Side-chain changes in a nanobody against a bacterial anti-sigma-factor antagonist

The starting design was a 122-residue nanobody (VHH), modelled with all three of its complementarity-determining regions (CDRs) against a bacterial anti-sigma-factor antagonist.

Target sequence: MAQSEITRQARQVIVKPGTDLVASMADGFREELQQVIRESPESVTIDLTGVEMVDSVGIGVMIAVYNSLAKVEGMLKVINANKNILNLFRTMRLDRHFTVEGTA

Starting nanobody: EVKLVESGGGLVQPGGSLRLSCAASGITFSNITMAWYRQTPGKQRDLVADIGINGGTEYGDSVKGRFTISRDNTKNTVYLQMNSLKPEDTAVYYCTALGLDPRTFREVPLSWGQGTQVTVSS

Structure prediction before any mutation:
């Protein structure tokens, strides 16, 4: 069962999955983020610490979150992506649409 | 709601230059990919150029080396510098914001301005 660590500070929400974002975990992750988005946050940051892989289903969930946030002028950020995930996001042109940052 | 207002079109001789501007409002401009499309009568709108939030640019093959897209996030404005204009560049130019389709992962136009006419004729 996927359960993310979620930190809320005013209208800023940080979601840390802590595990790979792949098809088997996608339903749980989607439900967690849908619940967060119902709060109409100013920003949602997905912290990929501990995440080694994101597949196409996980990316689809992130895009859906991005689209939902855009409707309320909210912002999506993705941080702490490992090198492979960062390269994947850049190859898919996602960094043209929302912030994607690697590890420090 | 997103509002996009294009300007800078006009009549120019072949080989001339024009600079188009698009002022955006109703969106967090620094968080959106912007693009220019163009349309001639009876044809679909074609991508001319786009620019991401990261500053990365891409161009349609027919305009590479002649057109330059840029953005100024402090003015919520995207620009298209058009040099060495040709009669085939004659079209209505549209500014758009690009979003993402979560099923296909393709970039899709979300909103269109009214367009600005560019006419290149001798």
């Amino acid at each position: 069962m996927a359960q993310s660590e979620i930190t809320r500070q005013a209208r800023q929400v940080i979601v840390k999955p802590g595990t790979d974002l792949v098809a088997s975990m996608a339903d749980g992750f989607r439900e967690e983020l849908q619940q967060v988005i119902r709060e109409s946050p100013e920003s949602v940051t997905i912290d990929l610490t501990g995440v080694e892989m994101v597949d196409s289903v996980g990316i689809g969930v992130m895009i859906a979150v991005y689209n939902s946030l855009a409707k309320v002028e909210g912002m999506l950020k993705v941080i702490n992506a490992n090198k492979n995930i960062l390269n994947l996001f850049r190859t898919m042109r996602l960094d043209r649409h929302f912030t994607v940052e690697g590890t420090a | 709601e997103v509002k996009l207002v294009e300007s800078g079109g006009g009549l120019v001789q072949p080989g001339g230059s024009l600079r188009l501007s698009c002022a955006a409002s109703g969106i967090t401009f620094s968080n959106i990919t912007m693009a220019w499309y163009r349309q001639t009568p009876g044809k679909q709108r074609d991508l001319v150029a786009d620019i991401g939030i990261n500053g990365g640019t891409e161009y349609g093959d027919s305009v590479k080396g002649r057109f330059t897209i840029s953005r100024d996030n402090t003015k919520n404005t995207v620009y298209l510098q058009m040099n060495s204009l040709k009669p085939e560049d004659t079209a209505v130019y549209y500014c758009t914001a690009l979003g993402l389709d979560p099923r296909t992962f393709r970039e899709v136009p979300l909103s269109w301005g009214q367009g600005t006419q560019v006419t290149v004729s001798s």

Residues are numbered sequentially along each chain, not by an antibody scheme. All structures and binding effects described here were computed, and experiments would be needed to confirm them.

Much of the interface gathered around the target's helical residues Arg96 and His97 and the nearby loop residue Arg93. The binder's Asp50, Glu58 and Glu107 formed salt bridges in this basic patch, while its Thr33, Ile53 and Gly56 hydrogen-bonded to Arg96. In CDR3, Leu100, Pro102 and Phe105 covered a largely nonpolar helical surface around the target's Ile63. Each mutant was made from the best design so far, the incumbent, and compared with it.

The first change, Ile53Thr, altered a CDR2 residue that lay against the target's Arg96, His97 and Phe98 and shared a main-chain hydrogen bond with Arg96. Introducing it left predicted affinity about the same, and the starting design remained the incumbent. Threonine kept that bond and gave up Phe98, but added hydrogen bonds to the target backbone at Asp95 and Arg96. The polar gains may have offset the lost packing.

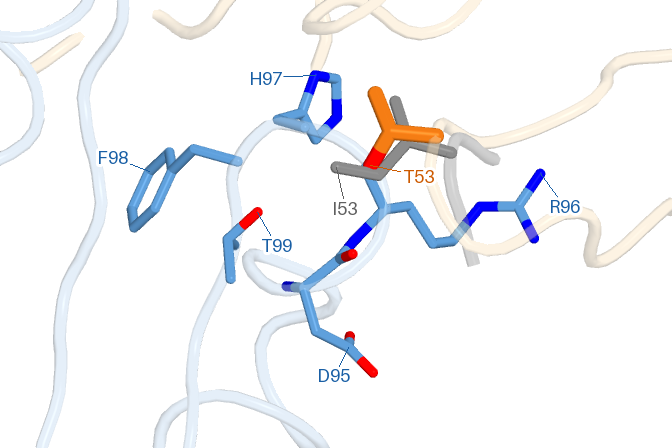
Ile53Thr beside target residues Asp95 to Thr99, with the old side chain in gray, the new one in orange and the target's residues in blue. Dashes in these pictures mark polar contacts in a single prediction; some don't hold up in repeat predictions, and the text doesn't count them.

Asp50Trp replaced the CDR2 carboxylate that paired with the target's Arg93 and Arg96. The bottom line was poorer predicted binding. Tryptophan rested against Arg96 but could not form salt bridges, and the binder's Gly56 and Glu107 also lost their bonds to that arginine. A bulky neutral ring probably disturbed the polar network around it.

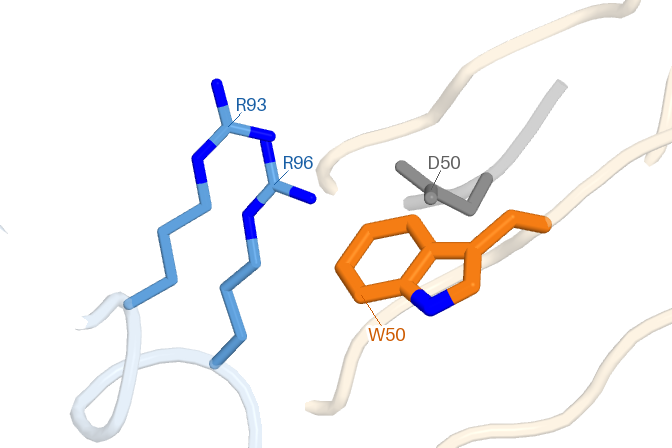
Asp50Trp with the target's Arg93 and Arg96.

Gly99Thr added a side chain in CDR3, where glycine had only grazed the target's His97. The prediction classed this change as affinity-enhancing, and the mutant became the incumbent. Threonine made only glancing contact with the target's Tyr66, Asn67 and His97, and the binder's Leu100 lost its packing against Tyr66, so the contacts did not explain the gain. A β-branched residue may have steadied a loop that glycine left flexible.

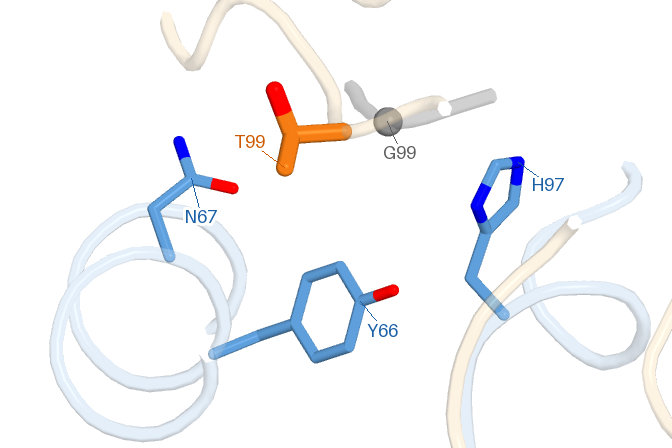
Gly99Thr with the target's Tyr66, Asn67 and His97.

Gly52Gln enlarged a CDR2 glycine that lay just within reach of the target's Arg96. Frankly, this mutant looked like a step backward in predicted binding. Glutamine packed against Arg96, but the binder's Ile53 lost its main-chain bond to that residue, and its Thr33 lost hold of the target's His97. The added bulk seems to have pushed its neighbors out of position.

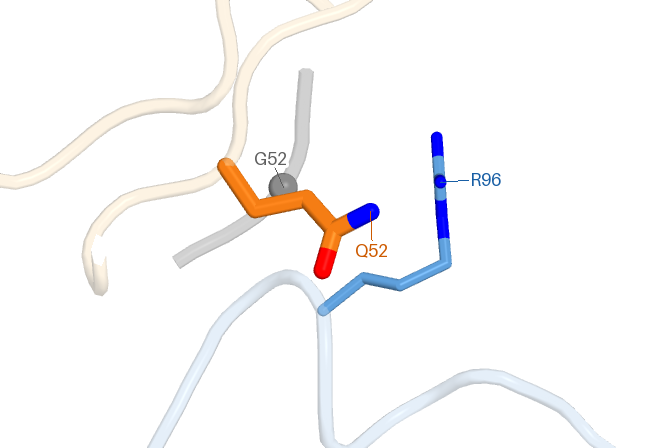
Gly52Gln with the target's Arg96.

Gly56Ser changed another CDR2 glycine, whose backbone hydrogen-bonded to the target's Arg96. If this change were made, the prediction ran, binding would probably improve, and it joined Gly99Thr in the incumbent. Serine preserved the backbone bond and also reached Arg96 with its hydroxyl. It was apparently small enough to add a polar contact without displacing others.

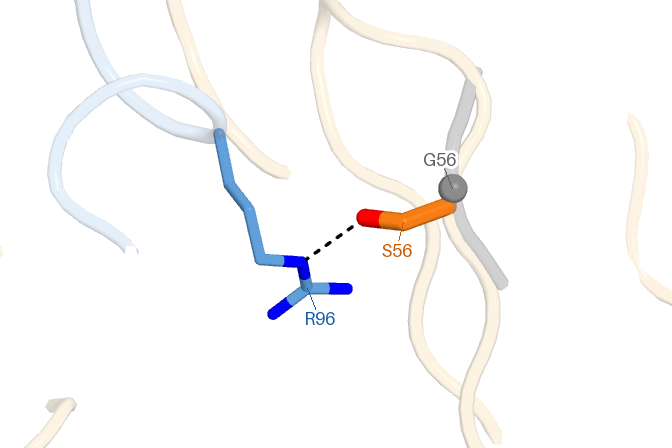
Gly56Ser with the target's Arg96.

Thr33Ala trimmed a CDR1 residue that hydrogen-bonded to the backbone of the target's Arg96 and both bonded to and leaned on His97. Introducing alanine kept computed affinity roughly level, and the incumbent stood. Alanine only brushed those residues. Threonine's bonds may have been worth little on balance, since polar groups must give up water to pair at an interface.

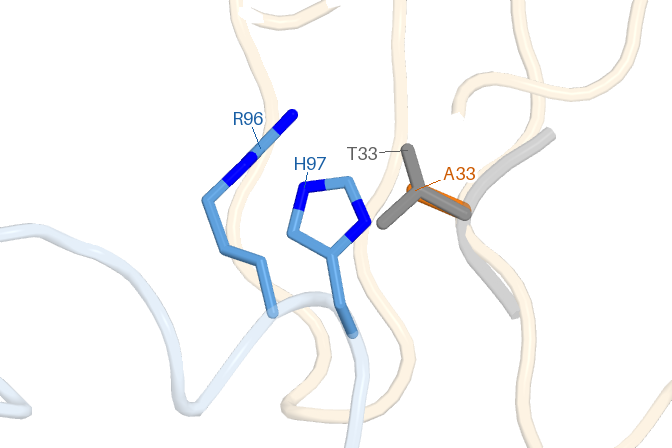
Thr33Ala with the target's Arg96 and His97.

Thr99Arg returned to the CDR3 position where threonine lightly touched the target's Tyr66, Asn67 and His97. The net result was weaker predicted binding, so threonine stayed. Arginine kept only a faint contact with Asn67, and the binder's Thr28 lost a hydrogen bond to the backbone of the target's Gly74. Like glycine, arginine lacks β-branching and may have supported the loop less well, and its charge found no partner.

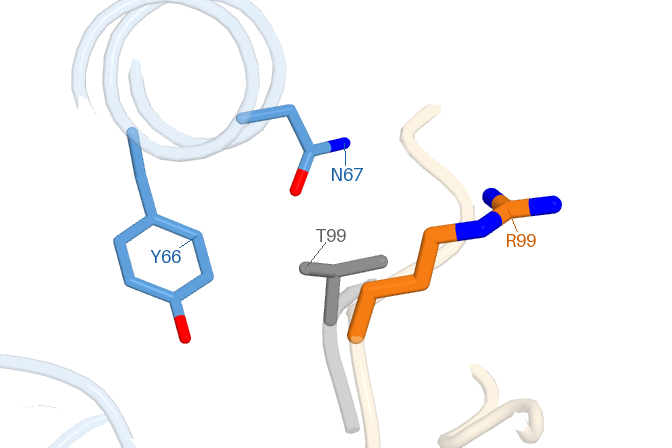
Thr99Arg with the target's Tyr66 and Asn67.

Thr33Glu put an acid in place of the threonine that bonded to the target's Arg96 backbone and His97. The change was classed as affinity-reducing in the model and was dropped. Glutamate did form salt bridges with Arg93 and Arg96, but the binder's Thr28 lost its bonds to the target backbone at Glu73 and Gly74, and its Asn54 came off Arg96. Fitting the longer side chain probably shifted CDR1 at a cost the charge pairing could not repay.

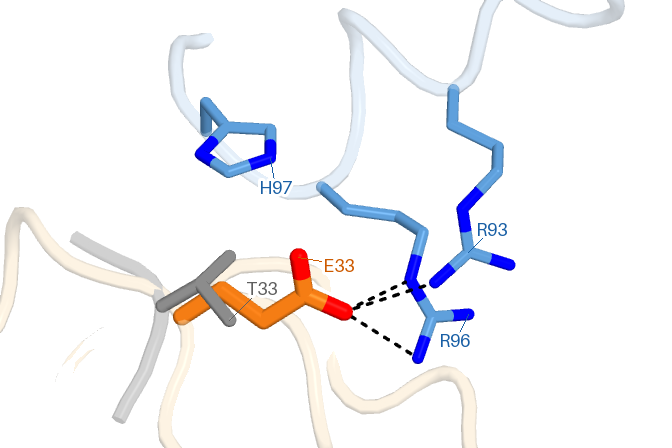
Thr33Glu with the target's Arg93, Arg96 and His97.

Pro102Thr replaced the CDR3 proline seated on the target's Gly60 and Ile63. In plain terms, the mutant looked like a wash for predicted binding, and it was not kept. Threonine lay against the target's Ile63 and Ala64, suggesting that another compact residue could cover this helix about as well.

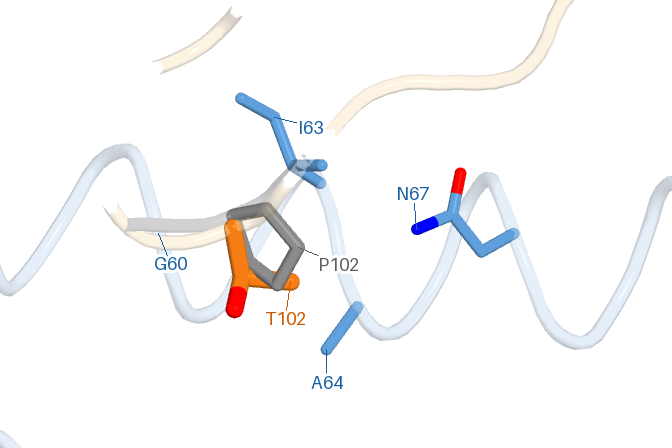
Pro102Thr with the target's Gly60, Ile63, Ala64 and Asn67.

Asn54Asp gave a negative charge to a CDR2 residue resting on the target's Arg96. Were this change made, binding would be expected to stay much as it was, so asparagine remained. Aspartate still lay against Arg96 but was also close to the target's acidic Asp95. Attraction and repulsion may have roughly cancelled.

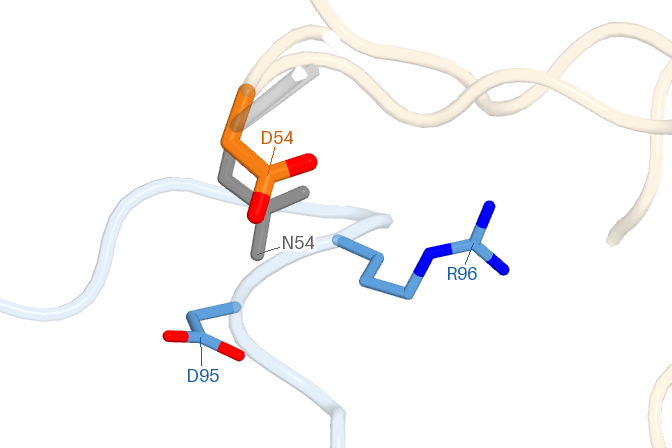
Asn54Asp with the target's Asp95 and Arg96.

Ile53Phe placed an aromatic ring where isoleucine met the target's Arg96, His97 and Phe98. Introducing it lowered predicted affinity. The ring reached further, to the target's Met75 and Thr99, but the main-chain bond with Arg96 disappeared, as did the bonds from the binder's Thr28 to the target backbone. Since the tolerated threonine had kept the Arg96 bond, backbone alignment probably mattered more here than extra contact area.

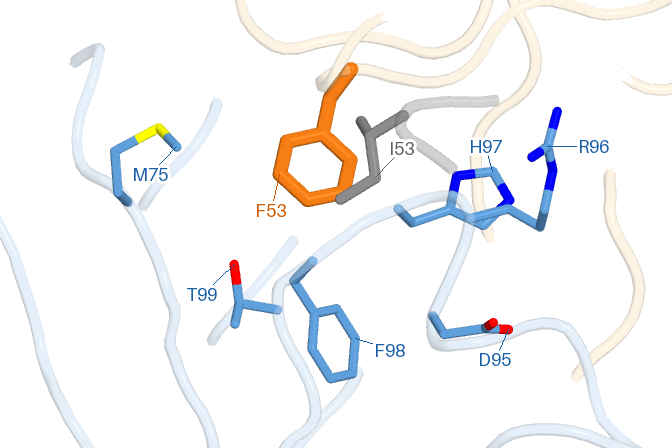
Ile53Phe with the target's Met75 and Asp95 to Thr99.

Ile27Val shortened a CDR1 residue that skimmed the target's Ala70 and Glu73. On balance, predicted binding was unaffected, and the incumbent was retained. Valine touched the same residues just as lightly, so the missing carbon had presumably contributed little.

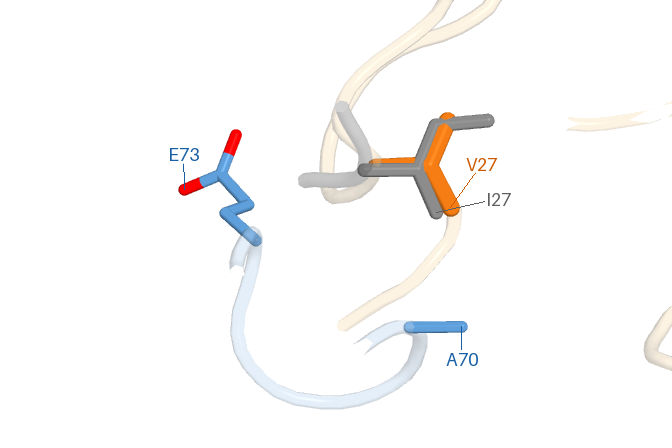
Ile27Val with the target's Ala70 and Glu73.

Asn31His altered a CDR1 residue that lay on the target's Met75 and hydrogen-bonded through its own backbone to the target's Tyr66. The prediction marked it affinity-neutral, and it was not carried forward. Histidine stayed on Met75 without the Tyr66 bond, which suggested that this bond was dispensable.

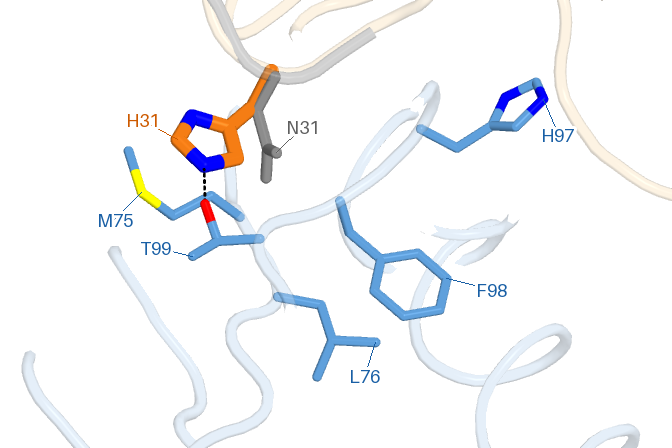
Asn31His with the target's Met75, Leu76 and His97 to Thr99.

Thr57Glu added an acid to CDR2 at a position in marginal contact with the target's Arg96. This mutant looked neither better nor worse in modelled binding, and the incumbent held. Glutamate made no lasting contact with the target, and a complementary charge probably offered little without a partner in reach.

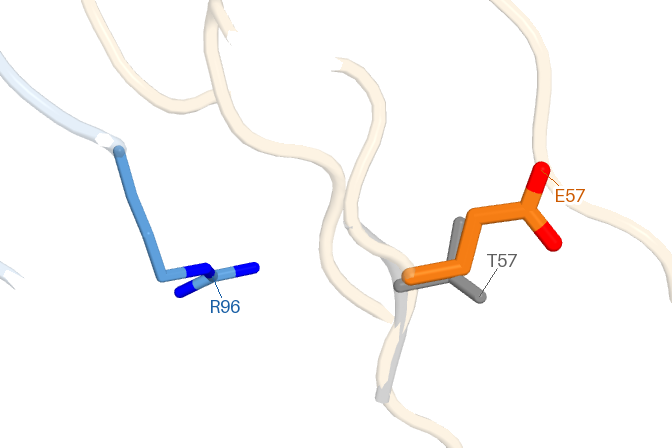
Thr57Glu with the target's Arg96.

Glu107Pro replaced a CDR3 glutamate that formed salt bridges with the target's Arg93 and Arg96 and both hydrogen-bonded to and packed against His97. If this change were made, binding would be expected to improve, and the mutant became the incumbent. Proline itself had no stable target contact. Elsewhere, the binder's Glu58 settled against Arg96, its Thr99 packed against the target's Asn67, and its Leu98 backbone bonded to the target's Tyr66. Proline may have favored a better-fitting CDR3 shape, while the binder's Asp50 and Glu58 still supplied negative charge.

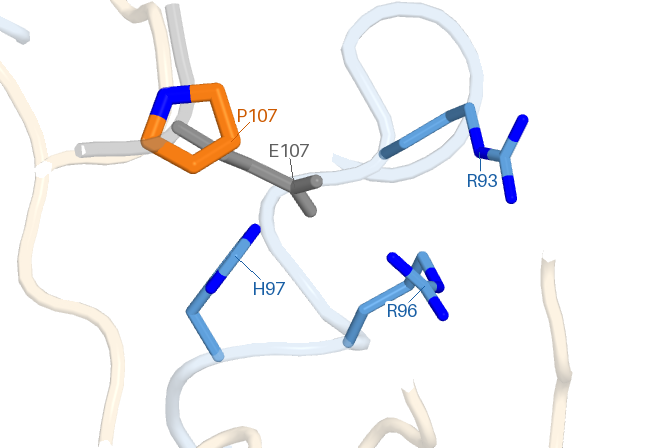
Glu107Pro with the target's Arg93, Arg96 and His97.

Phe105Ala removed a CDR3 ring that covered the target's Ser56, Ile59, Ile63 and Met92. Introducing alanine left predicted affinity about where it was, and phenylalanine stayed. Alanine scarcely reached the target's Ile63, Met92 and Leu94. The contacts did not explain why losing so much packing cost so little.

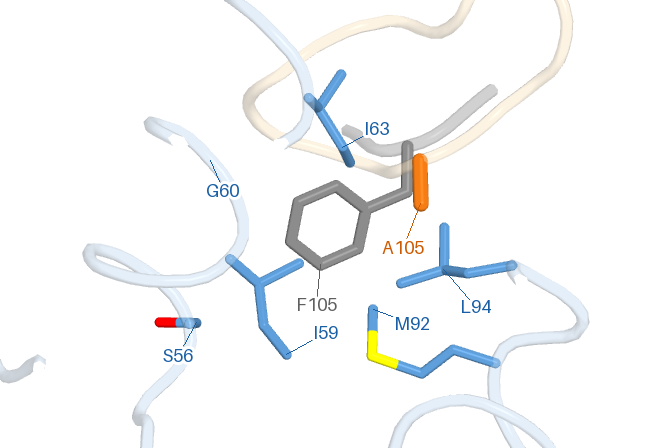
Phe105Ala with the target's Ser56, Ile59, Gly60, Ile63, Met92 and Leu94.

Leu100His changed the CDR3 leucine that sat against the target's Ile63 and His97, its backbone bonded to Asn67. The upshot was poorer computed binding. Histidine kept the Asn67 bond and hydrogen-bonded to His97, but it left Ile63, and the binder's Leu98 lost its bond to the target's Tyr66. A polar ring was probably a poor substitute for leucine on this nonpolar surface.

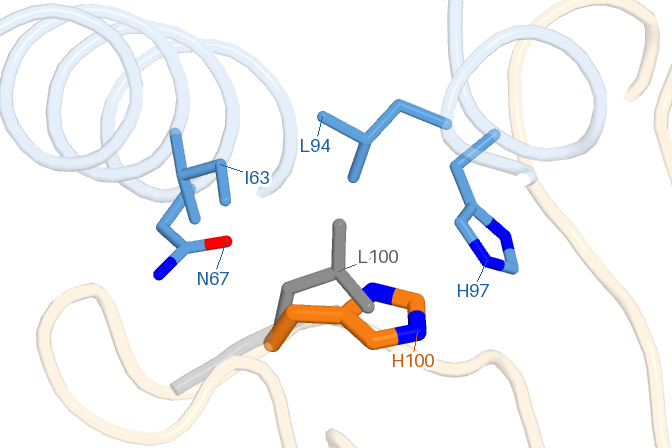
Leu100His with the target's Ile63, Asn67, Leu94 and His97.

Gly26Asn added a side chain in CDR1, where glycine made slight contact with the target's Ala70 and Glu73. It was classed as neutral for predicted affinity and was not adopted. Asparagine only grazed Glu73, consistent with a position on the rim of the interface.

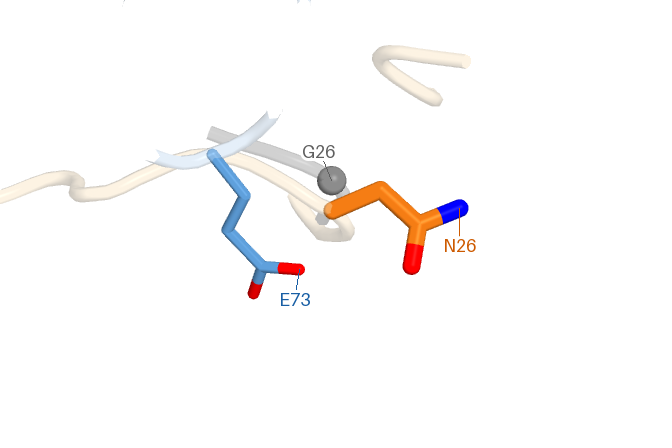
Gly26Asn with the target's Glu73.

Thr33His set a ring in place of the threonine that engaged the target's Arg96 backbone and His97. Frankly, this mutant looked like a large step backward in predicted binding. Histidine still bonded to the Arg96 backbone and lay against both residues, but the hydrogen bond to His97 was gone. The binder's Thr28, Asn31 and Leu98 also lost bonds to the target's Gly74, Leu76 and Tyr66, respectively. With alanine tolerated and glutamate unfavorable, limited room was the likeliest explanation.

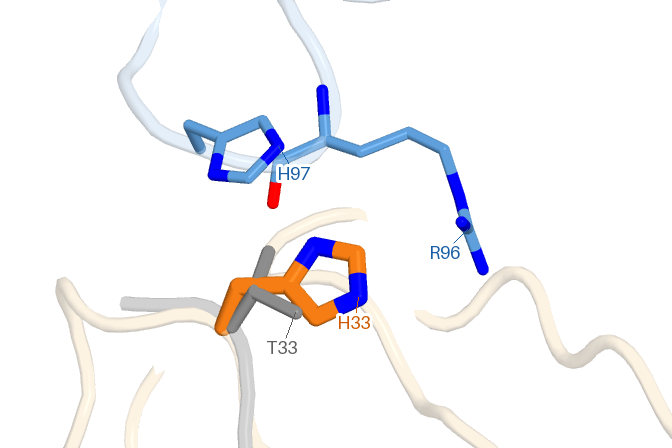
Thr33His with the target's Arg96 and His97.

The best design overall carried Gly56Ser, Gly99Thr and Glu107Pro, and its predicted binding was far better than that of the starting design. Its interface was modelled with confidence.

Final nanobody: EVKLVESGGGLVQPGGSLRLSCAASGITFSNITMAWYRQTPGKQRDLVADIGINGSTEYGDSVKGRFTISRDNTKNTVYLQMNSLKPEDTAVYYCTALTLDPRTFRPVPLSWGQGTQVTVSS

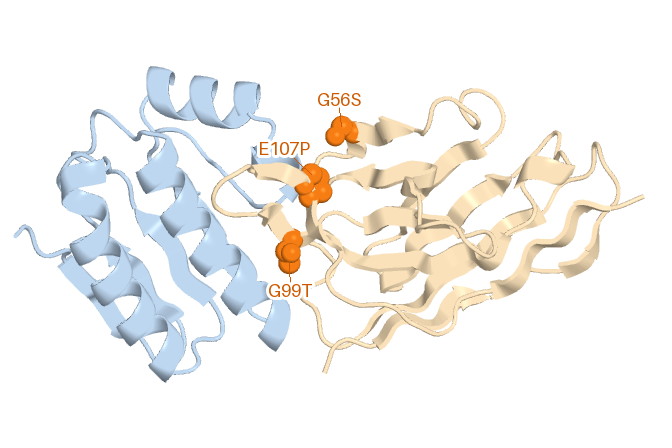
The whole final complex, with the target in pale blue, the binder in pale orange and the side chains that differ from the start as orange spheres.

Taken together, the predictions favored a binder that surrounds the target's Arg96 and His97 without crowding them. On the binder, that meant an acid at position 50, accompanied by Glu58, which was never varied, along with glycine at 52 and serine at 56. Position 53 suited isoleucine or threonine, which preserved the main-chain bond to Arg96, and position 33 suited a small residue such as threonine or alanine. In CDR3, the predictions favored nonpolar leucine at 100 against the target's Ile63, with threonine at 99 and proline at 107, perhaps for their effects on loop shape.

Binder positions 26, 27, 31, 54, 57, 102 and 105 each tolerated the one alternative tried. The changes to avoid were larger side chains at 33, 50, 52 and 53, arginine at 99 and histidine at 100. Several of these made attractive new contacts while hydrogen bonds elsewhere were lost, so the predictions favored keeping the fit of the whole interface over adding a local salt bridge or patch of packing.